How an antibody meets FliW, a surface both greasy and charged

How does a binder cover exposed aromatic rings while also satisfying the charges beside them? That is the problem posed by this site on FliW, a bacterial flagellar assembly factor, here from unclassified Geomicrobium. Phenylalanines and prolines call for snug, water-shedding side chains, while nearby aspartates and an arginine call for partners of opposite charge. The binder is an antibody Fv, with one heavy-chain and one light-chain variable domain. Structures and outcomes alike are computed; nothing here is measured in an assay.

Target, FliW: MKVSTKYFGEVESDLTEVIQFPYGLPGFEREKQFILLPFGADTDSPFHVLQSITRAEVAFIVADVFQFFPEYEVEISESDVLALELENEYRTALWGLITIKEPFADSTMNLVAPVVINVEKKLAKQSFKDHTTYTRKERLFRQVKEG

Starting binder, the first parent: VH: QVQLVQSGAEVKKPGSSVKVSCKASGGNFDLYTIGWVRQAPGQGLEWVGSVLAMNGTANYARKFQGRVTITADKSSNIAYMELTSLRFEDTAVYYCARLERASSFEHPLNGGQYFGVWGQGTTVTVSS VL: QSALTQPPSASGSPGQSVTISCTGTYNDVELVKDVSWYQQHAGKVPKLMIFEVSKRASGVPDRFSGSKSGNTASLTVSGLQAEDEADYYCSSRVVIGNTFVFGGGTKLTVL

The predicted pose of the binder on its target:
């Protein structure tokens, strides 16, 4: 199928690659079907685009939480485990929403509410943590400070 | 074409340190994650750790925690692995490898990662 | 961390098919859902053969195939040739903590 995208024009996508968001995303609750695209053609980029398949202007820059924050401690609530049909031996992916800043070194990731994905069932939702020391604007570049 | 070229063989005494370099050419080093994998004589492959070049975020296998430091110098396109308090069992070939992700619009969901480009290896021998 | 278990050896005659298994032992998040396979000839550097369970790396012959079932990934070498004699390693990323695991390796002998 063909998907109109925010950053890449029209792309060809397999229906099996569609990720179901039964609850949408906050502010976009009617958008329930997304694909995950590499950000550019480079296989070594950590950045991806979470793209709505029905509305091209609805897209989010994301990255794997553990690539940037390997010490990240997340607990997935029992309700989210049930909603995402998470089971033993299934792989769970956590992707953080990125806010790109100018300069790029000021860019941040939302660690309060990662997108949690059941990779086998292709089910996802944004999962909010209650009591965390993380913020919605965790810097990607820790050595680039006061500069 | 991306290539990884490592520093030469090292002979070290127990209790000392070694620092192995891995120079990348081609592509955009800032986007790379460089992993380090070792292989003792007659043994299998063992992951040591990795570093994300753009911000220096590193992570290590638990058995090396506290003894290994992995860094990246973006100005020279060199990743380093330093292993301290060397023991005889640290004798191995140490490989650097670039972590790859699916890059096509065929849309990898699972964030799968694999070692697609390997350096030639650096032999570290620990002997008294 | 997860352990990936491989048989220490496998063998076959030229033209036969050989399957090498890679089994995960953890039952929480330890799965073979995104396994890669590496070939290593004696004295050589490892070479990526299969990624994402079943996708062949560039230049890898189609007689190499990967699959999974339950908690076991498999590398199948069909039409076995003398140059397939090597050590084979499976590997997986442990997403939480962003670490990697290799299986113990399988020595494939071509009889």
């Amino acid at each position: 199928m063909k998907v109109s995208t925010k950053y890449f024009g029209e792309v060809e996508s397999d229906l099996t690659e569609v990720i179901q968001f039964p609850y949408g995303l906050p502010g976009f609750e009617r958008e329930k079907q997304f694909i995950l695209l590499p950000f550019g053609a480079d296989t070594d980029s950590p950045f991806h685009v979470l793209q709505s398949i029905t509305r091209a202007e609805v897209a989010f820059i994301v990255a794997d939480v553990f690539q940037f924050f390997p010490e990240y401690e997340v607990e997935i609530s029992e309700s989210d485990v049930l909603a995402l049909e998470l089971e033993n031996e299934y792989r769970t992916a956590l992707w953080g929403l990125i806010t790109i800043k100018e300069p790029f070194a000021d860019s941040t990731m939302n660690l309060v509410a990662p997108v949690v994905i059941n990779v086998e069932k292709k089910l996802a939702k944004q999962s909010f943590k209650d009591h965390t020391t993380y913020t919605r604007k965790e810097r990607l570049f820790r050595q680039v400070k006061e500069g | 074409q991306v290539q990884l070229v490592q520093s030469g063989a090292e002979v070290k005494k127990p209790g000392s340190s070694v620092k192995v370099s891995c120079k990348a050419s081609g592509g955009n080093f800032d986007l790379y994650t460089i992993g380090w994998v070792r292989q003792a004589p007659g043994q299998g492959l063992e992951w040591v750790g990795s570093v994300l070049a753009m911000n220096g975020t590193a992570n290590y296998a638990r058995k090396f925690q506290g003894r290994v430091t992995i860094t990246a110098d973006k100005s020279s396109n060199i990743a380093y692995m330093e292993l301290t308090s060397l023991r005889f069992e640290d004798t191995a070939v140490y490989y650097c490898a670039r972590l790859e992700r699916a890059s096509s619009f065929e849309h990898p969901l699972n964030g799968g990662q694999y070692f697609g480009v390997w350096g030639q290896g650096t032999t570290v021998t620990v002997s008294s | 961390q997860s352990a990936l278990t491989q048989p220490p050896s496998a063998s076959g005659s030229p033209g036969q098919s050989v399957t090498i298994s890679c089994t995960g032992t953890y039952n929480d998040v330890e799965l073979v859902k995104d396994v890669s396979w590496y070939q290593q000839h004696a004295g050589k550097v490892p070479k990526l053969m299969i990624f994402e369970v079943s996708k062949r790396a560039s230049g890898v012959p189609d007689r190499f195939s990967g699959s999974k079932s339950g908690n076991t990934a498999s590398l199948t070498v069909s039409g076995l040739q003398a140059e397939d004699e090597a050590d084979y390693y499976c590997s997986s990323r442990v997403v939480i903590g962003n670490t990697f695991v290799f299986g113990g390796g399988t020595k494939l002998t071509v009889l």

Residues are numbered sequentially along each chain. In the starting pose, heavy-chain Met54 sits among target Pro46, Phe47, Phe68 and Phe141, and heavy-chain Arg98 forms a salt bridge with target Asp44. Light-chain Arg93 does the same with target Asp64. Each mutant below is compared with the current parent and replaces it only if predicted binding is stronger.

Q: Heavy-chain Met54 to Ile is combined with light-chain Ile96 to Leu. Met54, in CDR-H2, packs against target Pro46, Phe47, Phe68 and Phe141; Ile96, in CDR-L3, packs against target Phe66. How does the mutant compare?

A: Predicted binding is much weaker, and the parent stays. The model settles on no trustworthy pose, so new contacts cannot be read. One possible reason is that isoleucine, shorter and branched, fills the space among the aromatic rings less well than flexible methionine, but the paired substitution leaves this unproven.

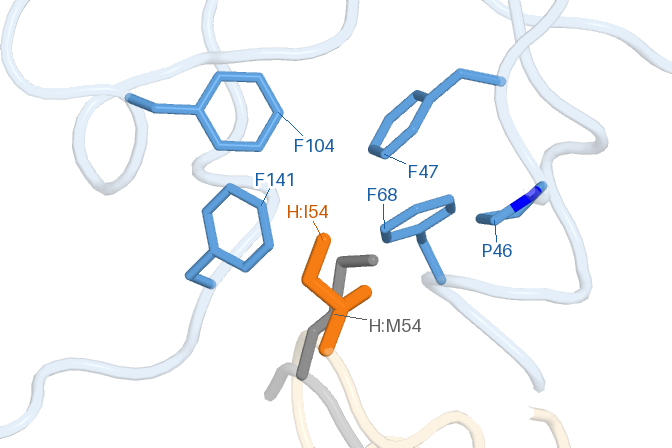
Heavy-chain Met54 to Ile near target Pro46, Phe47, Phe68 and Phe141, with the old side chain gray, the new one orange and target residues blue. Here and below, any dashes link polar atoms that lie close in one sampled model; the text counts only contacts that most of the models share.

Q: Light-chain Ile96 to Leu now comes with light-chain Lys33 to Tyr. Lys33, in CDR-L1, lies against target Arg91, and Ile96 again covers target Phe66. What follows?

A: Predicted affinity falls, so the parent is kept. Tyr33 moves to target Val119, while Leu96 holds Phe66 and adds Val74 and Glu89. Light-chain Glu30 gains a salt bridge with target Arg91, though light-chain Val95 loses Phe66. More contacts appear than vanish, so they do not explain the decline.

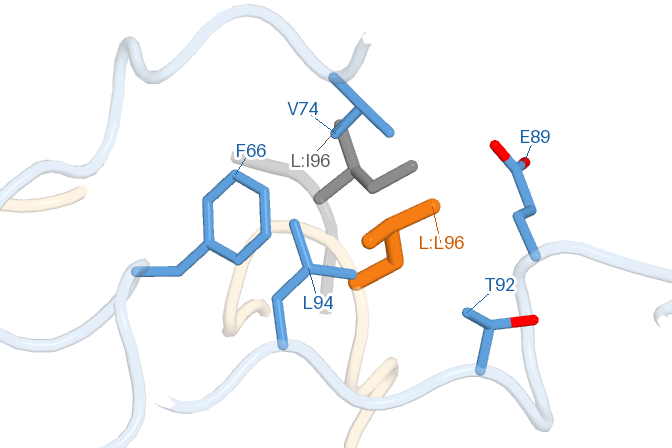
Light-chain Ile96 to Leu near target Phe66, Val74 and Glu89.

Q: Heavy-chain Thr57 to Val joins heavy-chain Gly111 to Arg. Thr57, in CDR-H2, packs on target Pro70; Gly111, in CDR-H3, has no steady target contact. Do the added side chains help?

A: Predicted binding is weaker, and the parent remains. Val57 still covers Pro70. Arg111 hydrogen-bonds to the backbone of target Thr43 and to His48, and also packs on His48. These gains evidently do not pay for themselves; perhaps replacing a small, flexible glycine with a large charged residue strains the loop.

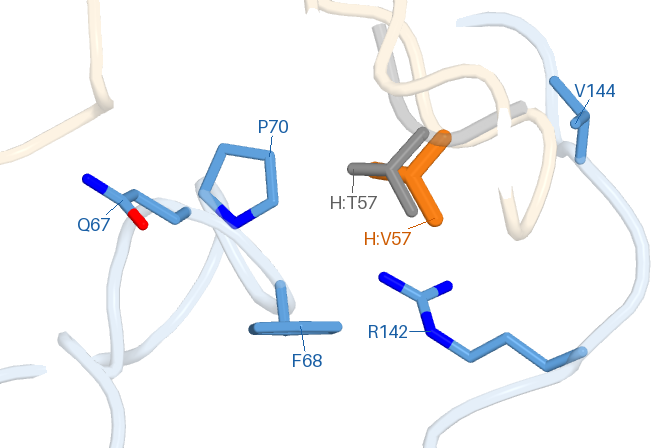
Heavy-chain Thr57 to Val near target Phe68 and Pro70.

Q: Heavy-chain Leu52 to Ile is paired with light-chain Leu31 to Glu. Leu52, in CDR-H2, packs on target Phe68. Leu31, in CDR-L1, makes no steady contact. What does the pair do?

A: It costs a great deal: predicted affinity falls sharply and the parent is unchanged. With no reliable pose, neither new side chain can be placed. Ile52 keeps the greasy character but changes the shape, and Glu31 exchanges a hydrophobic residue for a charge; either could be responsible.

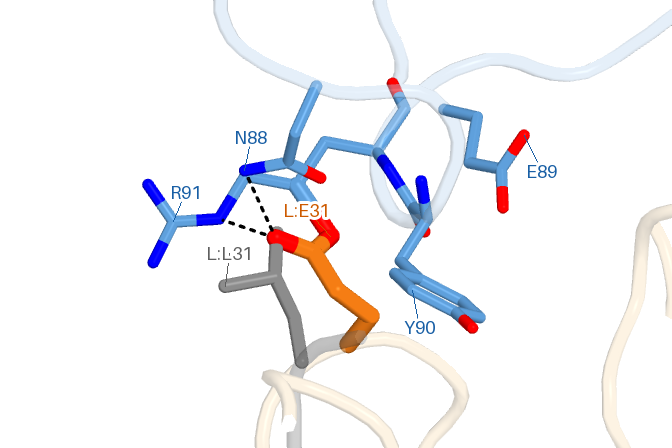
Light-chain Leu31 to Glu near target Asn88, Glu89, Tyr90 and Arg91.

Q: Two CDR-H3 substitutions come together, heavy-chain Phe105 to Leu and heavy-chain Leu109 to Gln. Phe105 packs on target Leu37 and Pro38, and Leu109 on target Ile19 and Lys122. How much is lost?

A: Almost nothing; predicted binding is about level with the parent, which stays in place. Yet Leu105 only grazes target Glu17 and Leu36, Gln109 only brushes Trp95, and heavy-chain Ser103 leaves Thr43. Light-chain Glu30 newly packs on target Arg91, which may offset part of the loss.

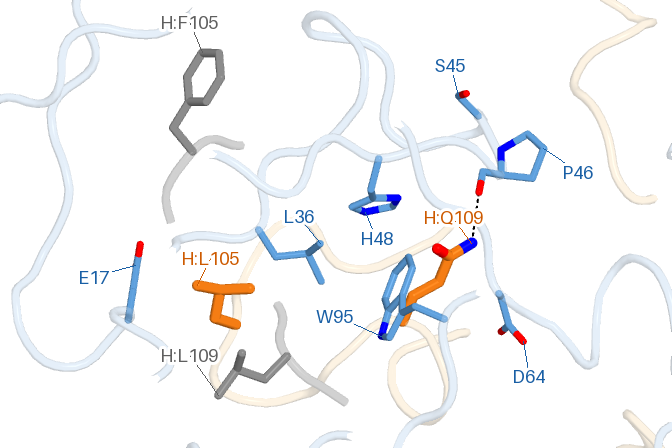
Heavy-chain Phe105 to Leu and Leu109 to Gln near target Glu17, Leu36 and Trp95, with the old binder laid onto the new pose.

Q: Heavy-chain Leu52 to Ala is made with heavy-chain Leu99 to Ile. Leu52 packs on target Phe68; Leu99, in CDR-H3, just reaches target Gln67. What happens when the first side chain is trimmed?

A: Predicted binding is far weaker, so the parent carries on. The mutant's pose is too uncertain for contacts to be assigned. Alanine is smaller than leucine and would probably leave Phe68 less well covered, although Ile99 may share the blame.

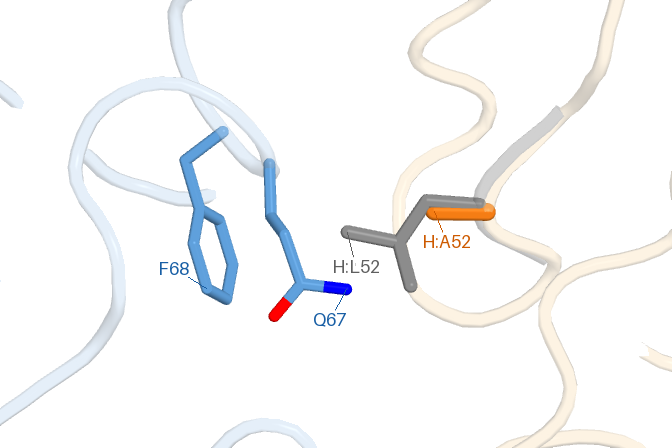
Heavy-chain Leu52 to Ala near target Gln67 and Phe68, with the mutant laid onto the earlier design's pose.

Q: Heavy-chain Phe105 to Ser accompanies heavy-chain Leu109 to Phe. In the parent, Phe105 packs on target Leu37 and Pro38, while Leu109 packs on target Ile19 and Lys122. Does moving the aromatic ring along the loop pay?

A: Predicted affinity drops steeply, and the parent holds. Ser105 hydrogen-bonds to target Glu17. Phe109 packs on target Ile19, Ile117, Val119 and Lys122, and its backbone hydrogen-bonds to Trp95. Elsewhere on the heavy chain, however, Leu31 leaves Ser45, Tyr32 leaves Asp44 and Met54 leaves Phe68. The bulkier residue may fit only at the expense of these contacts.

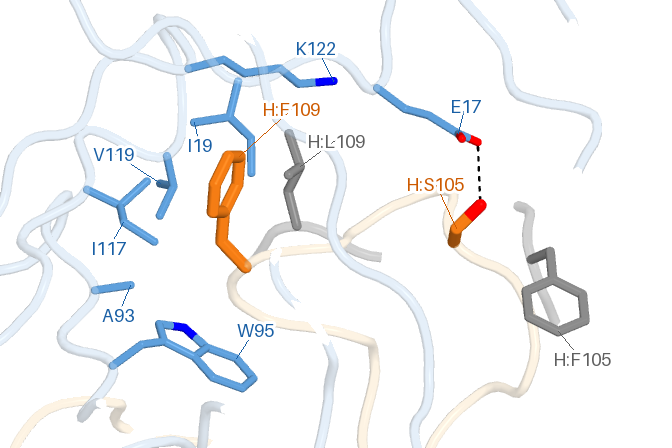
Heavy-chain Phe105 to Ser and Leu109 to Phe near target Glu17, Ile19, Ile117, Val119 and Lys122.

Q: Heavy-chain Asn28 to His, in CDR-H1, is joined to light-chain Leu31 to Asn, in CDR-L1. Neither original residue has a steady target contact. Should either matter?

A: Together they matter a lot: predicted binding is much weaker and the parent stands. The pose is unreliable, and since neither old residue holds the target, the contacts offer no explanation. An effect on the shape of the loops is possible but cannot be seen here.

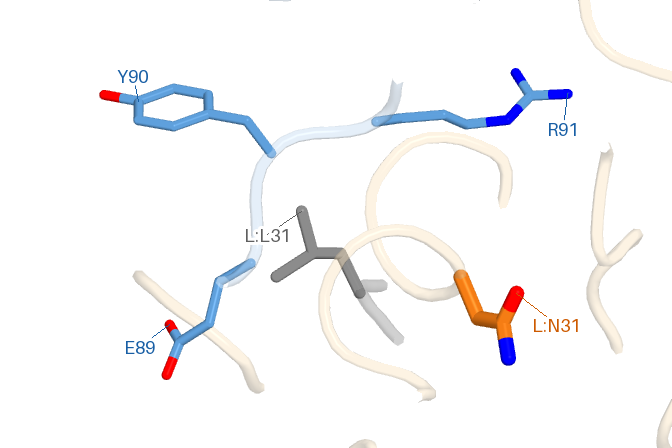
Light-chain Leu31 to Asn near target Glu89, Tyr90 and Arg91, with the mutant laid onto the earlier design's pose.

Q: Heavy-chain Leu52 to Asn is combined with heavy-chain Leu109 to Tyr. Leu52 packs on target Phe68, and Leu109 on target Ile19 and Lys122. Can more polar side chains serve at these places?

A: Not as a pair, by this prediction: affinity falls sharply, and the parent is retained. No dependable contacts emerge. A polar amide is likely a poor match for the ring of Phe68, but Tyr109 changes at the same time.

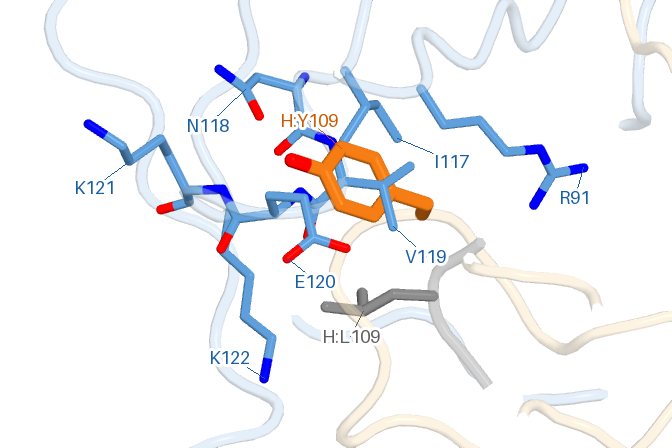
Heavy-chain Leu109 to Tyr near target Ile117, Val119 and Lys122, with the mutant laid onto the earlier design's pose.

Q: Heavy-chain Ser103 to Leu and heavy-chain Gly112 to Pro both alter CDR-H3. Ser103 packs on target Thr43; Gly112 has no steady contact. What is the result?

A: A large loss in predicted binding, leaving the parent as it was. Again the interface cannot be placed with confidence. Proline is far more rigid than glycine, so it may keep the loop from its usual shape, though Leu103 is not cleared.

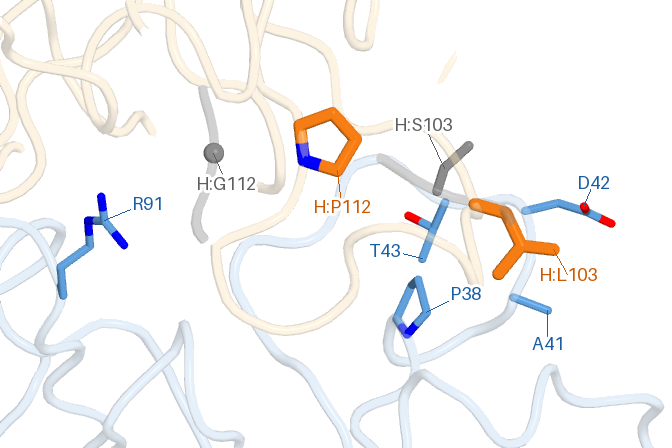
Heavy-chain Ser103 to Leu and Gly112 to Pro near target Pro38, Asp42 and Thr43.

Q: Heavy-chain Pro108 to Leu is made with light-chain Ile96 to Leu. Pro108, in CDR-H3, merely skims target Leu36, and Ile96 packs on target Phe66. How does this pairing fare?

A: Predicted binding is far stronger, and this mutant becomes the parent. Leu108 packs on target His48 and Trp95, and Leu96 keeps Phe66. Heavy-chain Phe105 trades Leu37 for Ile19, while heavy-chain Tyr32 and Ser103 lose Asp44 and Thr43. Leu96 also occurs in two weaker mutants, so it is not enough by itself; the new hydrophobic contact from Leu108 is a plausible contributor, but it is not tested alone.

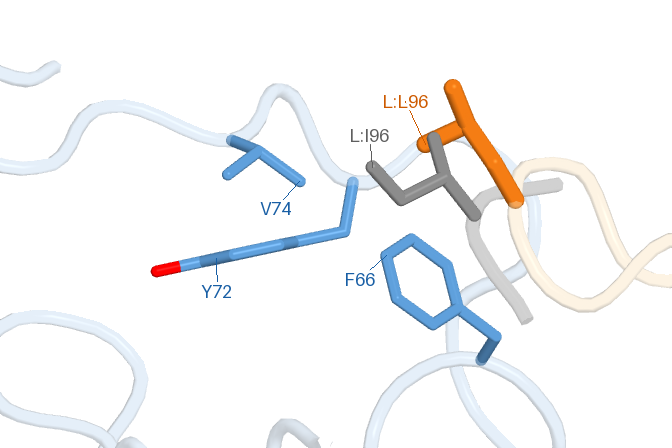
Light-chain Ile96 to Leu near target Phe66 and Val74.

Q: From this new parent, heavy-chain Asn59 to Gln is combined with light-chain Gly97 to Ser. Asn59, in CDR-H2, packs on target Pro70; Gly97, in CDR-L3, lightly touches Phe66 and Pro70. What do the slightly larger residues achieve?

A: Predicted affinity falls heavily, and the parent does not change. Gln59 still packs on Pro70, Ser97 has no steady contact, and light-chain Glu30 gains a salt bridge with target Arg91. Glycine may be needed for its flexibility at 97, since the surviving contacts do not account for so large a drop.

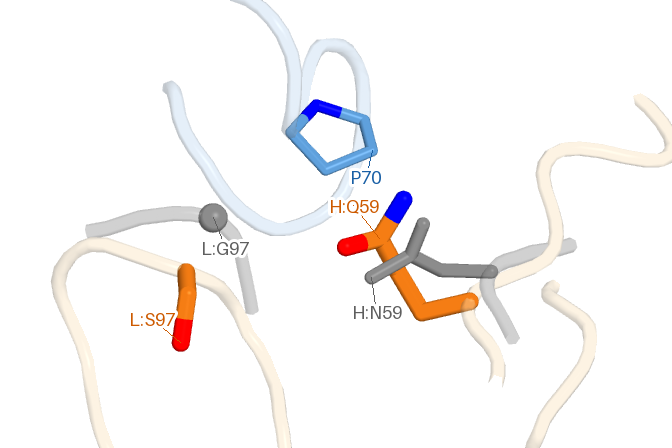
Heavy-chain Asn59 to Gln and light-chain Gly97 to Ser near target Pro70.

Q: Heavy-chain Asn59 to Asp is paired with heavy-chain Leu108 to Val. Asn59 packs on target Pro70, and Leu108 on target His48 and Trp95. Is anything gained or lost?

A: Predicted binding is essentially unchanged, so the parent stays. Asp59 only grazes Pro70, and heavy-chain Thr57 lets go of it too. Val108 keeps both His48 and Trp95, which suggests that a somewhat smaller hydrophobic residue can also serve there.

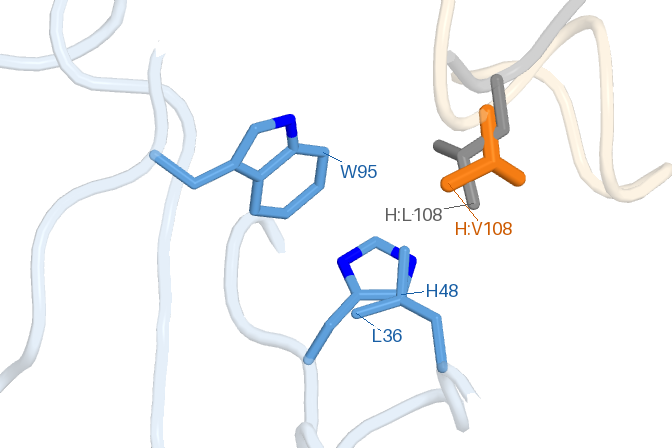
Heavy-chain Leu108 to Val near target Leu36, His48 and Trp95.

Q: Heavy-chain Glu100 to Ala comes with light-chain Asn98 to Met. Glu100, in CDR-H3, has no steady contact, whereas Asn98, in CDR-L3, packs on target Phe66. What does the pair change?

A: Predicted binding is stronger, and the mutant becomes the parent. Met98 packs on target Phe66 and Gln67, Ala100 brushes Asp44, and heavy-chain Leu52 adds Gln67. Methionine offers Phe66 a more hydrophobic partner than asparagine, a likely benefit, though losing a negative charge near Asp44 may help as well.

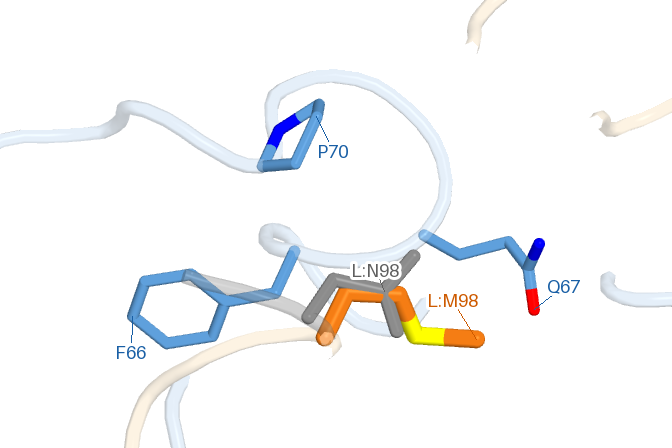
Light-chain Asn98 to Met near target Phe66, Gln67 and Pro70.

This last parent is the best design overall, with predicted binding far stronger than at the start. It carries heavy-chain Glu100 to Ala and Pro108 to Leu, and light-chain Ile96 to Leu and Asn98 to Met.

Final binder: VH: QVQLVQSGAEVKKPGSSVKVSCKASGGNFDLYTIGWVRQAPGQGLEWVGSVLAMNGTANYARKFQGRVTITADKSSNIAYMELTSLRFEDTAVYYCARLARASSFEHLLNGGQYFGVWGQGTTVTVSS VL: QSALTQPPSASGSPGQSVTISCTGTYNDVELVKDVSWYQQHAGKVPKLMIFEVSKRASGVPDRFSGSKSGNTASLTVSGLQAEDEADYYCSSRVVLGMTFVFGGGTKLTVL

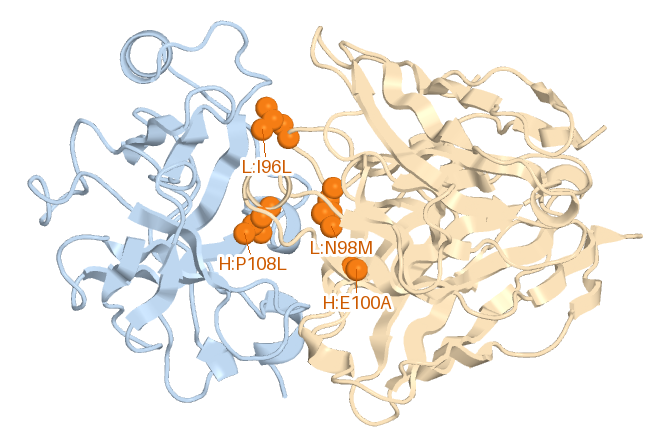
The whole final complex, with the target pale blue, the binder pale orange and the side chains that differ from the start shown as orange spheres.

What does this target want from a binder? The predictions favor hydrophobic side chains over its rings: heavy-chain Leu52 and Met54 around Phe68, with Met54 also reaching Pro46, Phe47 and Phe141, and light-chain Leu96 and Met98 over Phe66. Every replacement tried at heavy-chain 52 (Ile, Ala, Asn) accompanies a large loss, as does Ile at 54, though always with a second substitution. At heavy-chain 108, leucine or valine appears suitable beside His48.

Around this greasy center, charge should be matched: heavy-chain Arg98 with Asp44, light-chain Arg93 with Asp64, and light-chain Glu30 with Arg91. Heavy-chain Arg101 and Asn55 add hydrogen bonds to the backbone of Asp44 and Leu140. None of these five is substituted here, so their importance is inferred from contacts alone.

The predictions advise caution with aromatic residues at heavy-chain 109, where Phe and Tyr both appear in much weaker mutants while Gln appears in a neutral one. They also favor leaving heavy-chain Gly111 and Gly112, light-chain Gly97 and light-chain Leu31 alone, even though these do little or no touching in the designs where they are replaced. Finally, extra contacts are no guarantee: several mutants gain them and are still predicted to bind less well.